Researcher: The target is a nuclear transport factor 2 family protein from Hymenobacter: MEKEVVAVRDLIVQQAKHFLTEAGAFYPFGALLKTDGSLALIGIEDAEDVEPAKMVERLERQVWEQLAGGEALVGGIGVDLILRFSAETAPTDAVHIRLLAHYGYAIDYFITYRLAEDRLICDPLFDNEGTLTLE

The starting design is a 75-residue minibinder: MTKQERKDLLAEVLIEYFKDSSEEEKRLGRKLFRNLTHGVNLDSDEAVEKAIERMRFEFGQFLNPDENSGMTAFF

Where do they meet?

Modeller: The binder's second helix lies against target I82 and the acidic pair D80 and D93, and the following loop reaches target Y27. A short binder strand pairs with the target's backbone at I82 and R84, flanked by binder M71 and F75 on hydrophobic patches. Every structure and outcome here is predicted, with no binding measurements involved.

Researcher: Round 1 is E58Q, in the binder's third helix, where the glutamate has no stable target contact. What happens?

Modeller: Predicted binding improves, making this the incumbent, the design that further substitutions build on. Q58 rests against target E135 and hydrogen-bonds to its backbone. A neutral amide probably suits this acidic chain end better than another negative charge.

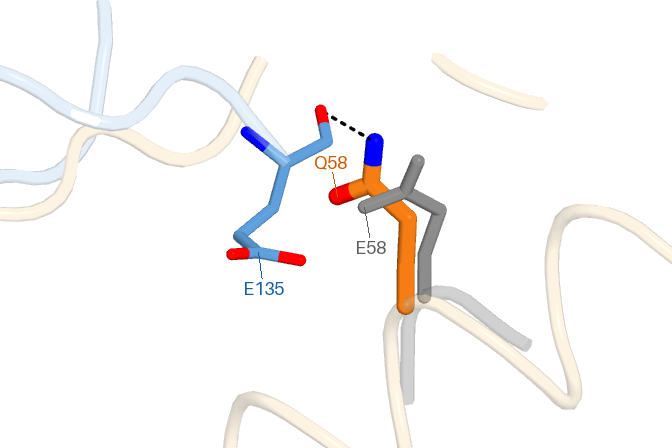
E58Q beside target E135, with the old side chain gray, the new one orange and the target blue. Each close-up shows one of several predicted models, with close polar atoms joined by dashes; only those that persist from model to model count as bonds in the text.

Researcher: Binder L28, in the second helix, touches target I82 and P91. What does L28F do?

Modeller: It sharply reduces predicted binding. The ring keeps both partners and adds target T92 and D93, but binder K31 loses its packing against target D80 and L81. The extra bulk may crowd that lysine, so L28 stays.

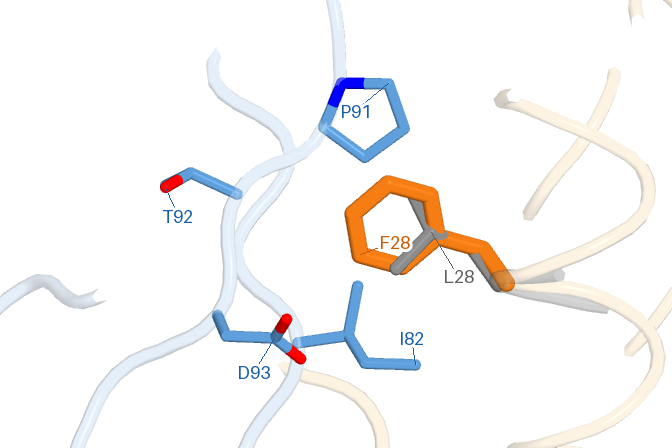
L28F with target I82, P91, T92 and D93.

Researcher: Round 3 is R27N/G39N. Binder R27 forms a salt bridge with target D93, while loop residue G39 grazes target E48 through E51.

Modeller: Predicted binding falls steeply, and the pair is dropped. N39 meets target D49, but N27 loses the bridge, and binder K31 loses its hydrogen bond to target L81. Either the missing charge or a less flexible loop could be responsible.

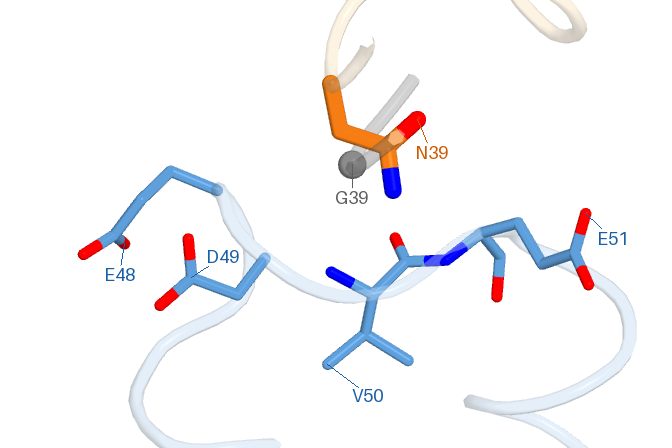
G39N with target E48, D49, V50 and E51.

Researcher: What about M71Q? This binder methionine lies among target L83, F85, F110, F126 and L132, with backbone hydrogen bonds to F85 and T133.

Modeller: Predicted binding is greatly reduced, so M71 remains. Glutamine touches only target F85, and both backbone bonds disappear. Though similar in length, it is probably too polar for this hydrophobic pocket.

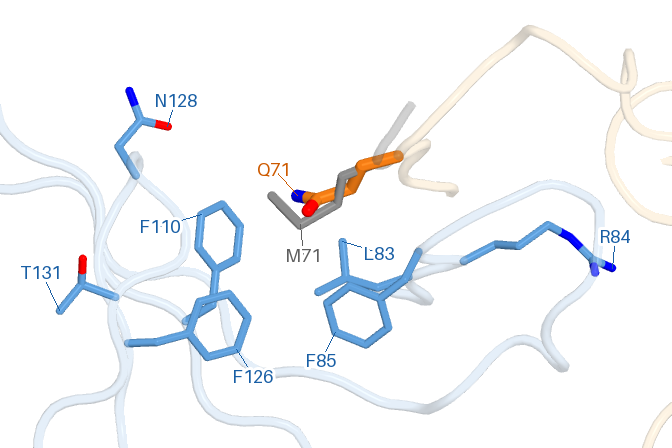
M71Q with target residues including L83, F85, F110 and F126.

Researcher: Round 5, M71A/F75V, changes that methionine along with binder F75, which contacts target P28, P52, A53, V56, V79 and L81.

Modeller: The pair reduces predicted binding and is not kept. A71 holds only target F85 and L132, and V75 only target P52 and L81. Both may be too small for their patches, though their effects cannot be separated.

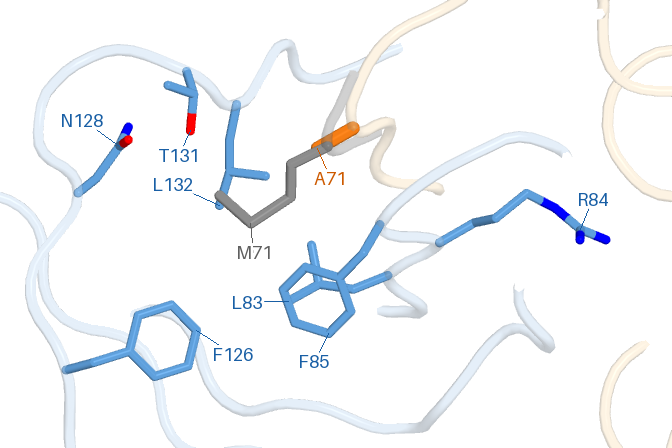
M71A with target residues including L83, F85, F126 and L132.

Researcher: And F57Y/F75L? Binder F57, in the third helix, brushes target E135, and F75 covers the patch just described.

Modeller: Predicted binding is improved, and both join Q58 in the incumbent. Y57 hydrogen-bonds to target E135, L75 sits against target P52, A53 and V79, and binder N35 gains contact with P52. The new hydroxyl, a better fit of leucine, or both could explain it.

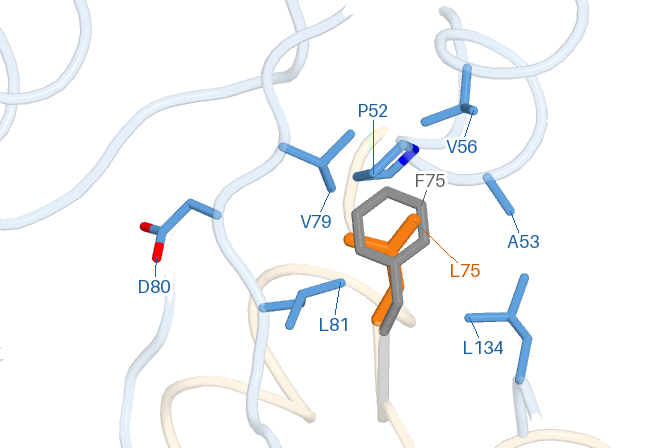
F75L with target residues including P52, A53, V56 and V79.

Researcher: Round 7 is E67F/S69N, in the loop before the binder's strand. Both original residues skim target A87, and S69 also skims S86.

Modeller: Here predicted binding is reduced, and the incumbent stands. F67 leans on target A87, while N69 only grazes S86. Binder M71 trades its backbone bond with target F85 for one with T131, suggesting an unhelpful shift of the loop.

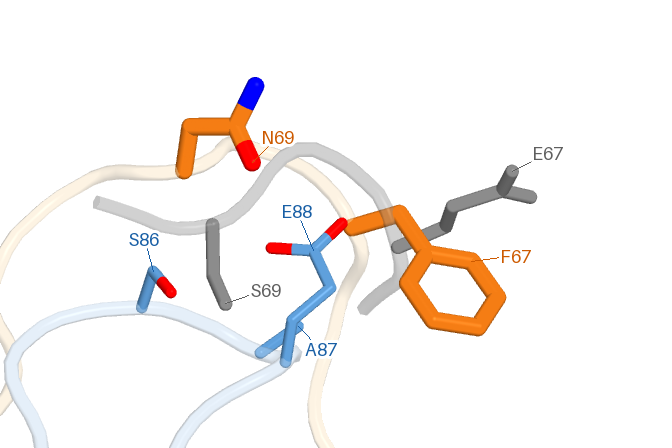
E67F/S69N with target S86, A87 and E88.

Researcher: Next is L28V/R54I/F62Y/D66E. Binder L28 touches target I82 and P91, and R54 forms a salt bridge with target E51. Binder F62 contacts target P91 and bonds through its backbone to R84, while D66 brushes target A87.

Modeller: A large reduction in predicted binding rules this set out. Y62 and E66 preserve the earlier contacts, but V28 no longer reaches target P91, I54 loses the bridge, and binder K31 lets go of target L81. Looser packing along the second helix is plausible, but no substitution is isolated.

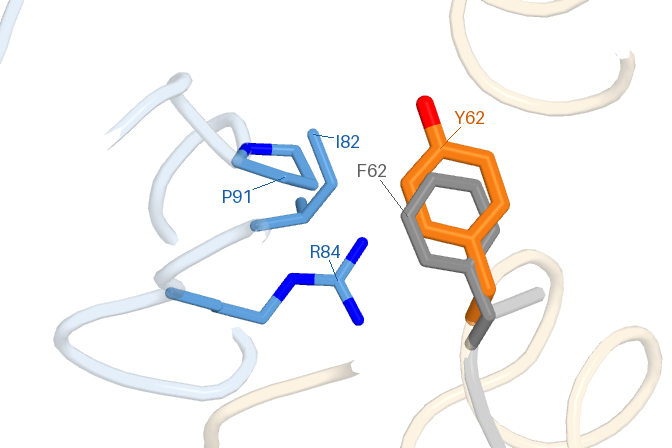
F62Y with target I82, R84 and P91.

Researcher: Round 9 is K31R/D66N. Binder K31 bridges target D80 and D93, touches I82, and hydrogen-bonds to Y113 and the L81 backbone. Binder D66 hardly reaches target A87.

Modeller: Predicted binding is reduced, so neither is adopted. R31 keeps the lysine's partners and adds a bond to the target D80 backbone, while N66 stays marginal. Those contacts do not explain the decline, although binder R34 slipping off target Y27, and binder L75 off target V79, may contribute.

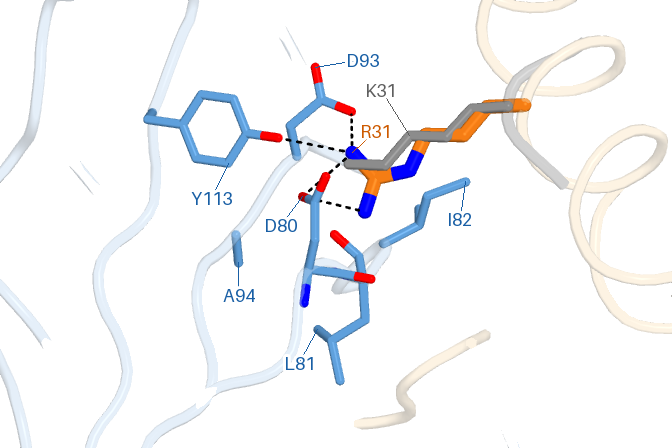
K31R with target residues including D80, L81, D93 and Y113.

Researcher: What of S21A, at a binder loop position without lasting target contact?

Modeller: Predicted binding is essentially unchanged, and the incumbent keeps serine. Alanine finds no partner either, probably because the position is too remote.

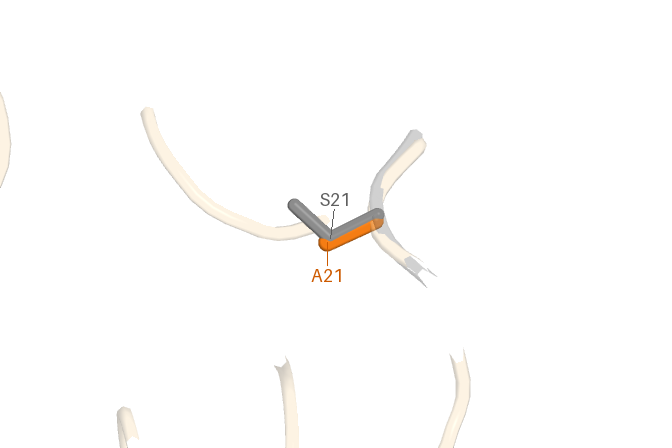
S21A, with no target residue near enough to draw.

Researcher: Binder S22 likewise has no stable partner on the target. How does S22D fare?

Modeller: It leaves predicted binding about level and is not carried forward. The aspartate also stays clear of the target, so its charge apparently matters little.

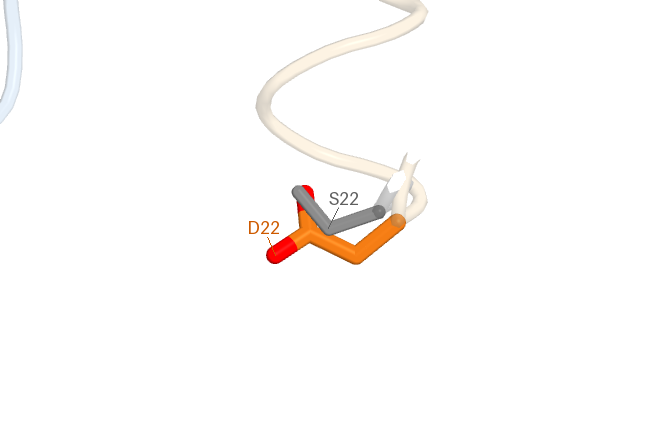
S22D, with no target residue close enough to show.

Researcher: Round 12 is N35S/E67D/G70P/T72I. Binder N35 touches target P52, E67 grazes target A87, and G70 skims target R84 through S86. Binder T72 pairs with the target R84 backbone and rests against T133 and E135.

Modeller: Together they strongly reduce predicted binding and are discarded. I72 keeps the backbone pairing but loses target T133 and E135, S35 scarcely reaches target P52, and D67 remains peripheral. P70, still only lightly in contact, may constrain the approach to the strand, though the blame could be shared.

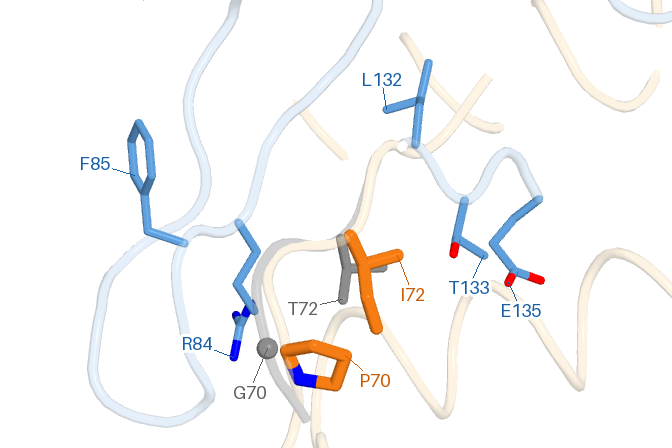
G70P/T72I with target R84, F85, L132, T133 and E135.

Researcher: And K31R/M71V/F74H/L75I? Binder K31 holds the acidic pair and M71 fills its pocket. Binder F74 pairs with target I82 and touches both it and E135, while L75 meets target P52, A53 and V79.

Modeller: Predicted binding drops far below the incumbent's, so none is kept. R31 and I75 retain their partners. V71 loses target L83, F110 and N128 and the F85 backbone bond, and H74 keeps its backbone pairing but loses packing against target I82. Poorer hydrophobic burial is a likely cause.

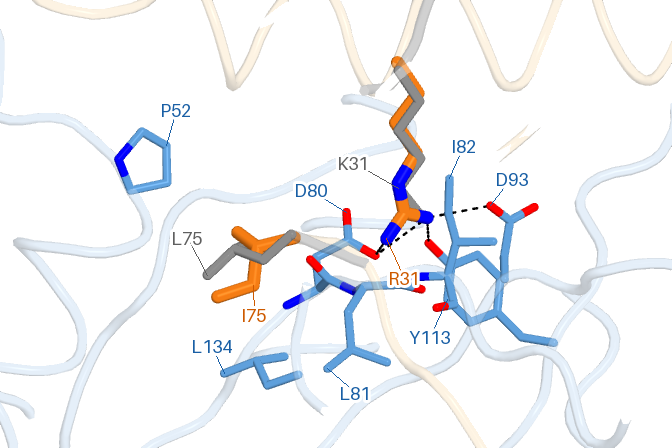
K31R/L75I with target residues including P52, D80, L81 and D93.

Researcher: Round 14 is S21A/R30I/R54N/F62L. Binder S21 and R30 have no persistent target contact, R54 bridges to target E51, and F62 meets target P91 and R84.

Modeller: This improves predicted binding, and all four enter the incumbent. L62 keeps the packing against target P91 and the backbone bond to R84, while A21, I30 and N54 make no stable contact. The contacts offer no clear reason for the gain. S21A alone was neutral, which points toward the other three, and the bridge to target E51 appears dispensable.

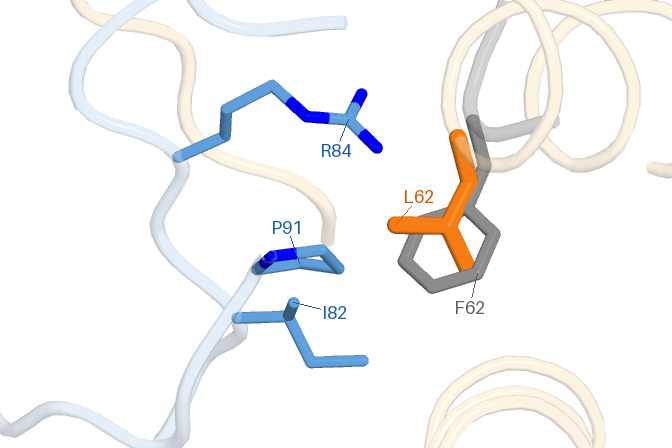
F62L with target I82, R84 and P91.

Researcher: Consider H38M/Q61R/P65N/F74L. Binder H38 hydrogen-bonds to target Y27 and the backbones of A47 and V50. Binder Q61 touches target E135, P65 touches target R84 and A87, and F74 touches target I82 and E135.

Modeller: Predicted binding is much reduced, and the incumbent holds. M38 lies against target Y27 and gains a backbone bond with E51, but loses the histidine's hydrogen bonds. N65 leaves target A87, while R61 bonds through its backbone to target R84 and, like L74, leaves E135. Binder Q58 also loses its bond there. Disruption at either site could account for the result.

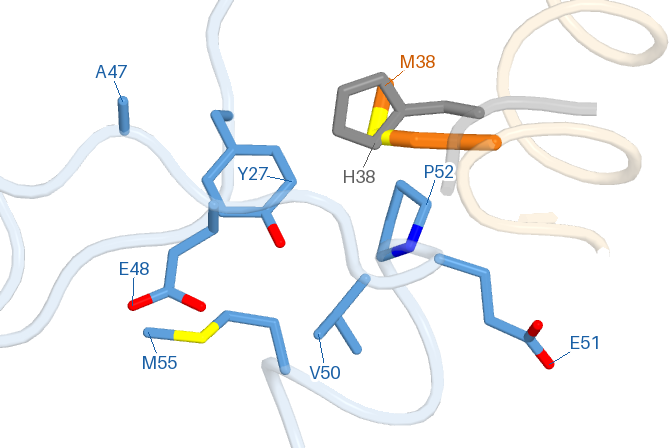
H38M with target residues including Y27, A47, V50 and E51.

Researcher: Round 16 is Y57L. The binder tyrosine lies against target E135 and hydrogen-bonds to it.

Modeller: There is no appreciable change in predicted binding, and Y57 stays. Leucine has no stable target contact, so the tyrosine's bond seems to add little. That hints that F75L mattered more in round 6, without proving it.

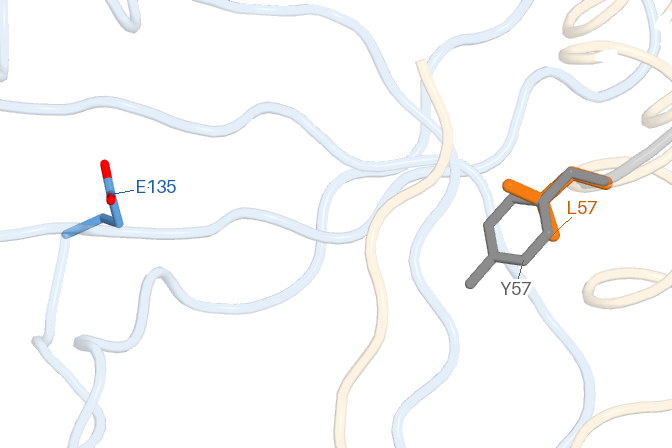
Y57L beside target E135.

Researcher: Which design is best overall?

Modeller: The round 14 incumbent, carrying S21A/R30I/R54N/F57Y/E58Q/F62L/F75L, has greatly improved predicted binding over the start. Its sequence is: MTKQERKDLLAEVLIEYFKDASEEEKRLGIKLFRNLTHGVNLDSDEAVEKAIENMRYQFGQLLNPDENSGMTAFL

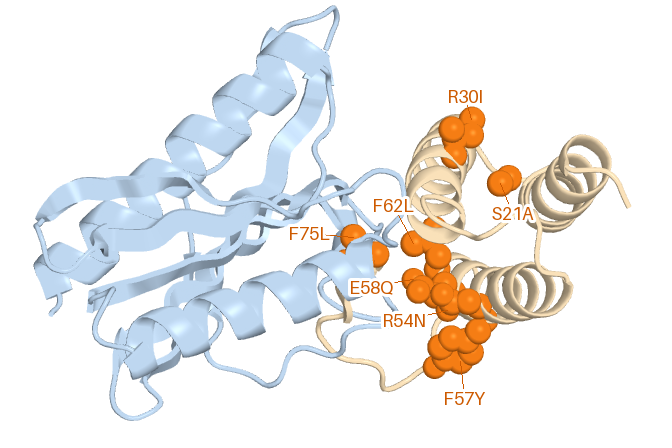
The final complex, with the target pale blue, the binder pale orange and side chains that differ from the start as orange spheres.

Researcher: What does this target want from a binder?

Modeller: The predictions favor a short strand paired with target I82 and R84, with hydrophobic anchors on either side. Methionine suits binder position 71, in the pocket around target F85, where glutamine is costly and designs with shorter residues also fare poorly. Leucine serves at 75, and the best design retains G70, T72 and F74.

On the binder's second helix, they favor R27 and K31 facing the target's acidic pair, with leucine rather than a bulky ring at 28. Just beyond, binder H38 supplies hydrogen bonds around target Y27. Evidence for the charged residues and the histidine comes only from combined substitutions.

Near target E135, neutral glutamine is favored over glutamate at binder position 58, while 21, 22 and 57 tolerate the changes tried. Above all, the predictions argue against adding contacts at the expense of the networks around binder K31 and M71.